The target is the tRNA threonylcarbamoyladenosine biosynthesis protein TsaE from Chloroflexota, or possibly one domain of it: MNHYSVTLQGLDKTAALGAVIAEHLRPGDRVLLHGEMGAGKTTLARSIGAALQAAPPLSSPTFILLSEHSGRLPIWHLDAYRLGPGADPNASGLLDERQLLGVTLIEWPEYFGITADGLLGASDLHLTITGSDEGVRSVDLRTGDAERLAAIAAQWQAQHVGATER

The starting binder is a nanobody (VHH): QVQLQESGGGLVQAGGSLRLSCAASGSISGVLAMTWYRQAPGKQREWVATMYINGGTKYASSVEGRFTLSRDNAKNTVYLQMNSLKPEDTAVYYCNLYLAAEDYWGQGTQVTVSS

Structure prediction before any mutation:
Amino acid sequence: MNHYSVTLQGLDKTAALGAVIAEHLRPGDRVLLHGEMGAGKTTLARSIGAALQAAPPLSSPTFILLSEHSGRLPIWHLDAYRLGPGADPNASGLLDERQLLGVTLIEWPEYFGITADGLLGASDLHLTITGSDEGVRSVDLRTGDAERLAAIAAQWQAQHVGATER
Amino acid sequence: QVQLQESGGGLVQAGGSLRLSCAASGSISGVLAMTWYRQAPGKQREWVATMYINGGTKYASSVEGRFTLSRDNAKNTVYLQMNSLKPEDTAVYYCNLYLAAEDYWGQGTQVTVSS
């Protein structure tokens, strides 16, 4: 399994998805948040951060390109939109080898040339979020780690699809 | 819509204690965390403490061991118990929560610690 889609109705479901994802994150992972402006990337990033008990909590940074947080793992949160297309986070000194110790949440990874339909690394989790005016979100999950994605999908289905009547 | 109301600030001597309250009106279903920040005159707002939806708490290193969060679910209120207060704790304290892609803030409550 390298692709799994979830439909979220309401903010409590976004928090629940963030918690499921967070339980499967490991040192060196990148969470790559794709979607249009206003699709819910920051809300999902903050949901993952809250489940990891990010301290300080993730925020919508107005003037900070990269924020660092402690939690279950070290957490870095980066909005690549603020860097402009074609940015190189390593050349700018924003990221280094410390990210191997924790999780990096990247909004607008396309500005680094990382597209939702590109090559799938095992440590990269691509989240593509599409939303509607009625508050419904669709999240497509992709990664090169098929076992991890299957585990995420199984946990989500067990918790949010009435499996208890089987 | 959510409205936040802080209370419990005041003047206290160094070594004293205060208990701040943040009461939320309206529905807070889906809130990820409730957070205290503070801002001293001429300084940037700084994080103090966070209570997460799952009950976990985290504190800034400058207050850890002295400040304690608690919650009264029936009153929809989070408390910040501040012990062993120092003059450096003097600030306006703000309560914050994030809901529906927006940050909500209270009006702030002044804490003044005299030496």

The site comprises target residues L11, D12, A15, T42, T43, R46, S47 and A50 in helices, and Q53 to L58, G71 and R72 in loops. Both chains are numbered sequentially, without an antibody numbering scheme. All structures and outcomes here are computed predictions, not measurements.

At the outset, the binder's L32 in CDR1 rests against target A15, R46, S47 and A50. Framework W47 and CDR2 residues Y52 and K58 face the target stretch from A50 to P57, while Y98, L99 and D103 in CDR3 meet target L11, T43 and R46. Every mutation is in the binder, and each variant is compared with the parent, the best design up to that point.

S29H, in CDR1, is predicted to bind worse. The serine has no stable contact with the target, whereas the histidine lies against target D12 and hydrogen bonds to it. The added contact does not account for the loss.

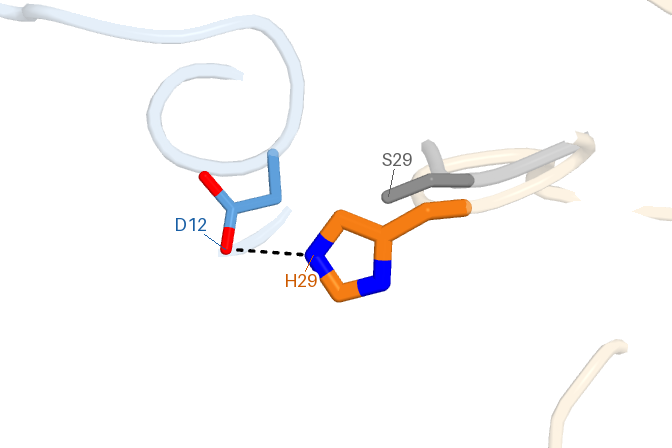
S29H beside target D12, with the old side chain in gray, the new one in orange and the target in blue. Dashes in these pictures mark polar contacts in a single prediction; a bond that most other predictions lack is treated as absent in the text.

G30Y in CDR1, combined with Y98R in CDR3, underperforms severely in silico. The parent's G30 only grazes target D12, while its Y98 hydrogen bonds to target T43 and lies against T43 and R46. The variant cannot be placed reliably on the target. An arginine might be repelled by R46, or a tyrosine might not fit where glycine sits, but the effects cannot be separated.

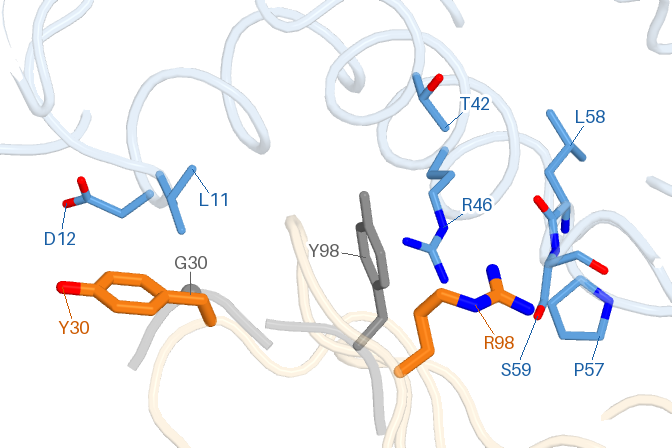
G30Y and Y98R, with target residues including D12, R46 and L58.

With G56A and K58R, both in CDR2, predicted affinity rises. The alanine's methyl group settles against target Q53, which glycine scarcely reaches. The arginine keeps the lysine's contact with target A55 and adds a hydrogen bond to Q53, as suits a guanidinium group rich in donors. Either mutation or both may supply the gain, and the pair passes into the new parent.

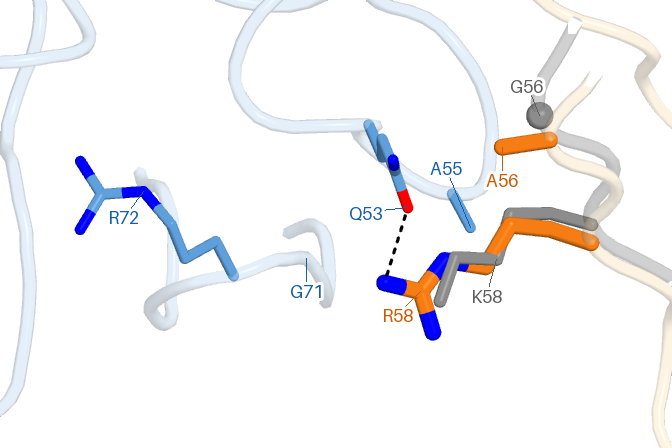
G56A and K58R near target Q53, A55, G71 and R72.

Y52L, in CDR2, is computed to be strongly unfavorable. The tyrosine lies against target A50 and Q53 and hydrogen bonds to the backbone of Q53 and A54. With leucine, no dependable binding mode emerges. Leucine is hydrophobic but has neither the flat ring nor the hydroxyl, which suggests that hydrophobicity alone is insufficient here.

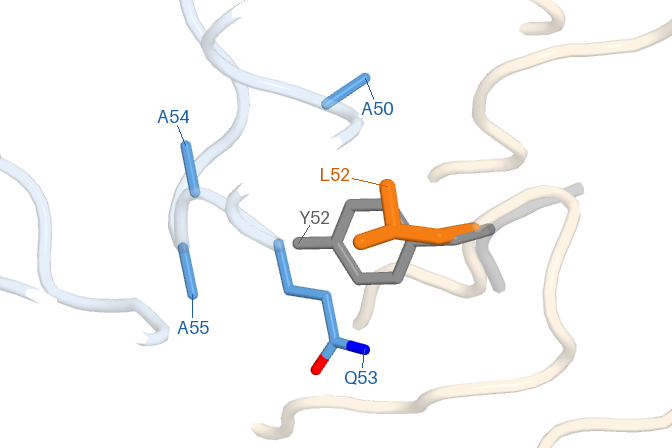
Y52L laid onto the parent's pose, beside target A50, Q53, A54 and A55.

D103Y, in CDR3, is far inferior by the score. The aspartate forms a salt bridge with target R46, and the tyrosine variant has no well-defined position on the target. The mutation both removes a charge and adds a bulky ring, so this result alone cannot say which matters.

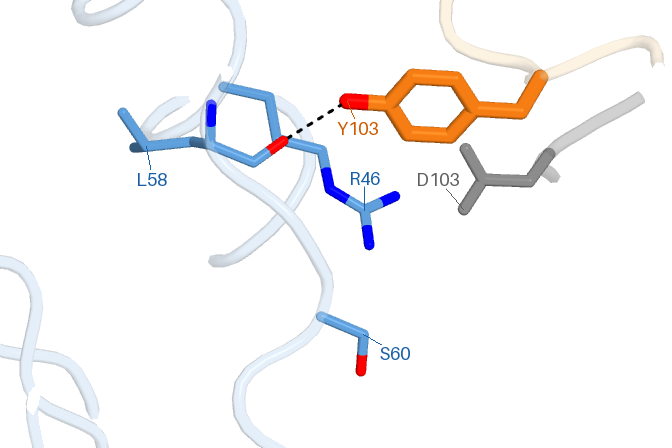
D103Y with target R46, L58 and S60.

The CDR1 pair L32T and T35F is predicted to bind much worse. In the parent, L32 covers target A15, R46, S47 and A50, and T35 just brushes target P57. The modelled complex becomes uncertain. Threonine may leave the leucine's patch underfilled, or phenylalanine may crowd the interface.

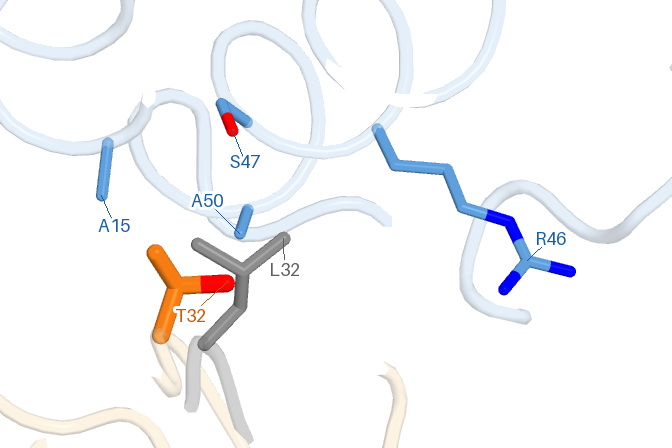
L32T among target A15, R46, S47 and A50.

Predicted affinity falls sharply with Y52P in CDR2 and A101K in CDR3. Proline removes the ring and hydroxyl that engage target A50, Q53 and A54, and constrains the backbone. Lysine puts a long, charged side chain where alanine only skims target T43. No reliable complex results. Losing the tyrosine could be enough, given Y52L, so the effect of A101K remains unknown.

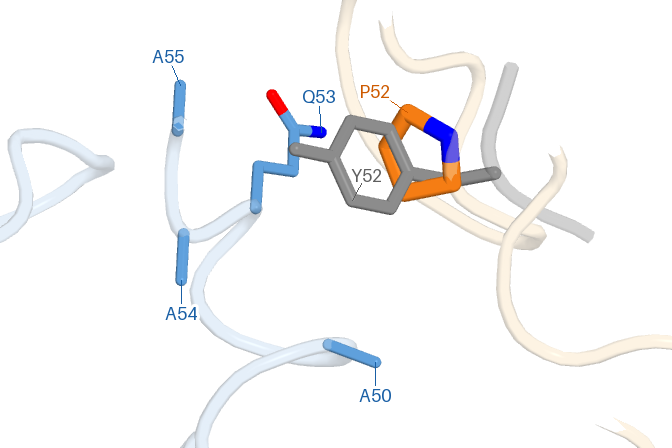
Y52P laid onto the parent's pose, with target A50, Q53, A54 and A55.

Together, Y98W and D103F in CDR3 are computed to be highly unfavorable. Tryptophan enlarges the ring that meets target T43 and R46 and lacks its hydroxyl, while phenylalanine cannot form the salt bridge to R46. The variant's placement is unresolved. Since an aromatic residue at binder position 103 is damaging by itself in D103Y, the tryptophan cannot be singled out for blame.

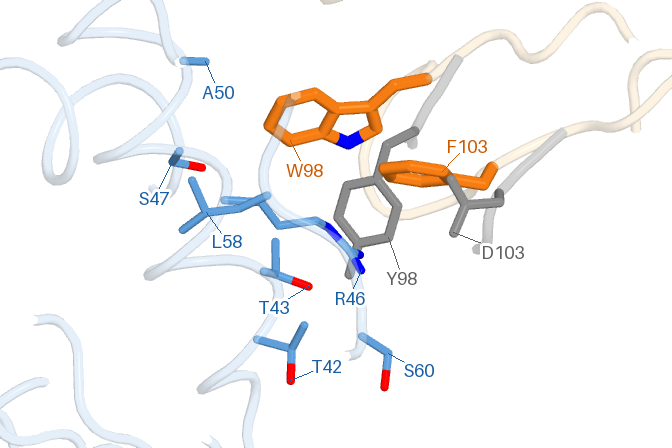
Y98W and D103F, with target residues including T43, R46 and L58.

T35Y, in CDR1, underperforms by a wide margin in silico. The threonine makes only marginal contact with target P57, yet tyrosine leaves the binder without a credible docked position. There is probably too little room for a ring, which would also fit the outcome of the variant carrying T35F.

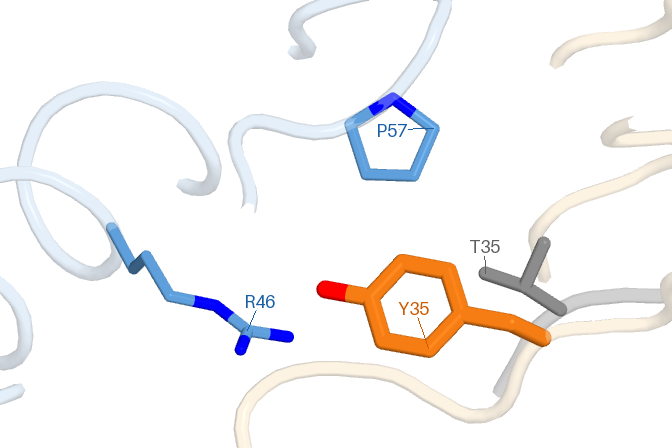
T35Y near target R46 and P57.

I53V, in CDR2, is superior by the score. Neither isoleucine nor the slightly smaller valine touches the target consistently, so the contacts offer no explanation. An indirect effect on the loop, next to the binder's Y52, is possible. V53 joins A56 and R58 in the parent.

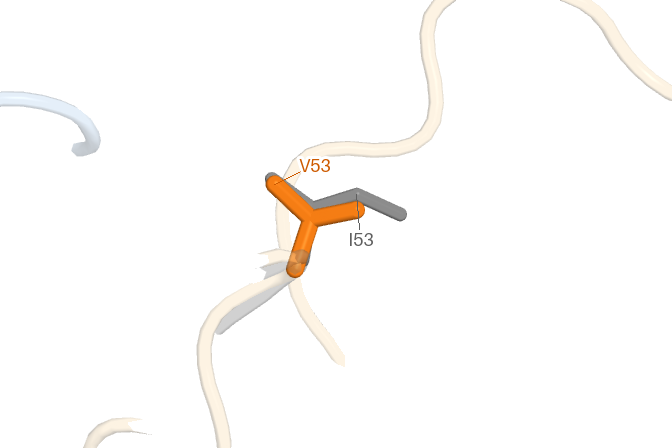
I53V, with no target residue close enough to be drawn.

For A100Y, in CDR3, predicted affinity falls steeply. The alanine hydrogen bonds to target R46 through its backbone. Tyrosine preserves that bond and also presses against target L11, D12, A15 and T43. The broader contact may come at the price of crowding the helices or burying the charge of D12.

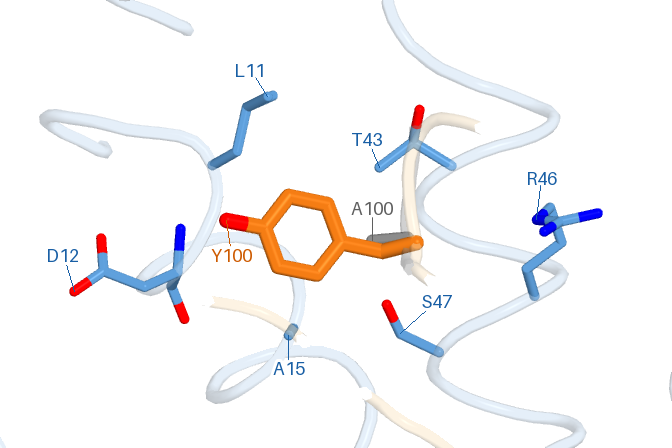
A100Y among target L11, D12, A15, T43 and R46.

Y52G, in CDR2, is predicted to bind far worse. Glycine removes the side chain that lies on target A50 and Q53 and bonds to the backbone of Q53 and A54, and no trustworthy complex is obtained. Alongside the leucine and proline variants, this points to the tyrosine as an anchor.

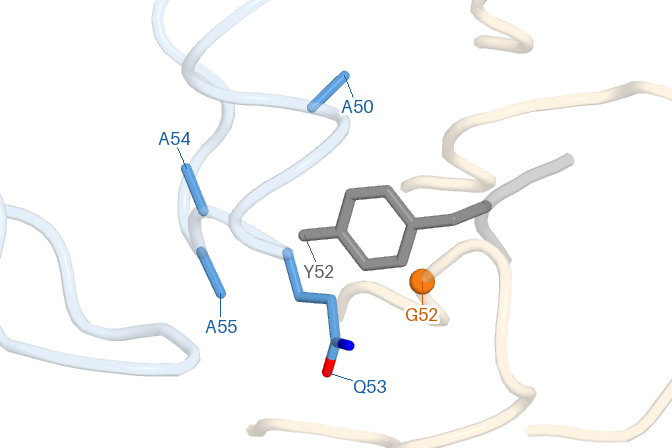
Y52G beside target A50, Q53, A54 and A55.

L99T, in CDR3, greatly outperforms the parent in silico. Although L99 touches target L11 in the starting design, in this parent its only steady contact is a backbone hydrogen bond to target R46, which threonine keeps. Elsewhere, the binder's A56 regains its contact with target Q53. These small differences hardly explain so large a gain, though a smaller, polar, β-branched residue may suit the loop's bound shape. T99 is carried forward.

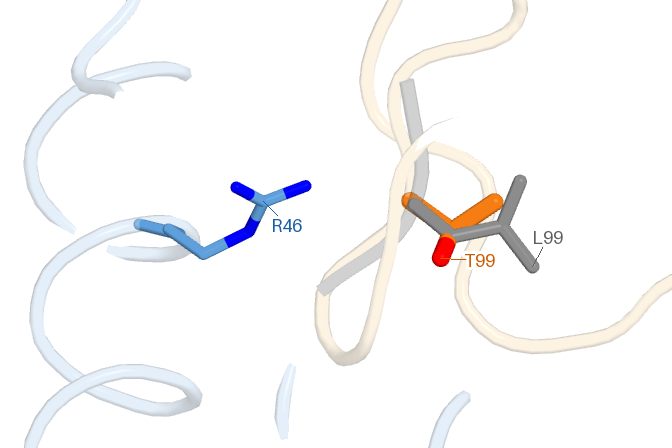
L99T with target R46.

D103S, in CDR3, leaves predicted affinity essentially unchanged. A hydrogen bond from serine to target R46 replaces the salt bridge. The negative charge therefore appears dispensable when a small polar partner remains, and the aromatic replacements more likely suffer from their bulk or from losing that polar contact. The parent keeps D103.

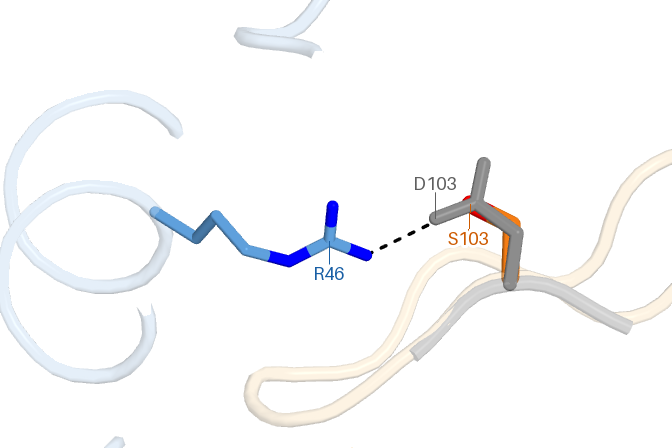
D103S with target R46.

A100V, in CDR3, is computed to be roughly neutral. Valine retains the backbone bond to target R46 and adds contacts with target L11, T14, A15 and T43, while the binder's S29 comes to touch L11. Compared with tyrosine, valine seems small enough to fit, but its extra contacts bring no evident benefit. A100 stays.

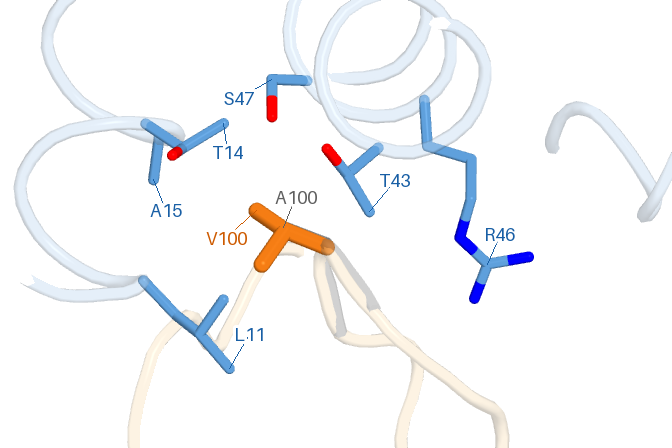
A100V among target L11, T14, A15, T43 and R46.

The best design overall carries I53V, G56A, K58R and L99T, has a confidently modelled interface and is predicted to bind far better than the start: QVQLQESGGGLVQAGGSLRLSCAASGSISGVLAMTWYRQAPGKQREWVATMYVNGATRYASSVEGRFTLSRDNAKNTVYLQMNSLKPEDTAVYYCNLYTAAEDYWGQGTQVTVSS

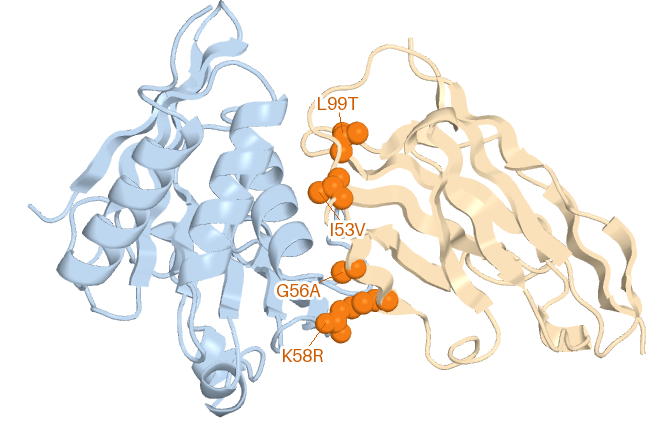
The final complex, with the target in pale blue, the binder in pale orange and the side chains that differ from the start as orange spheres.

The predictions favor a binder that surrounds target R46 and holds the neighboring loop. R46 bonds to the backbone of binder T99, A100 and E102, and is matched by a small polar side chain at position 103, either aspartate or serine. Binder L32 covers the adjacent helical patch, W47 lies on target A55 to P57, and Y98 now meets target R46, P57 and L58. These three are reasonable to keep, although none is mutated in isolation. Along the target loop, the predictions favor tyrosine at binder position 52, together with the pairing of A56 and R58, the latter hydrogen bonding to target Q53 and the backbone of G71. They also prefer threonine to leucine at binder position 99 and valine to isoleucine at 53, with alanine or valine at 100. They disfavor replacing Y52, introducing histidine at 29, and placing aromatic rings at 35, 100 or 103. On this surface, additional contacts do not by themselves raise predicted affinity.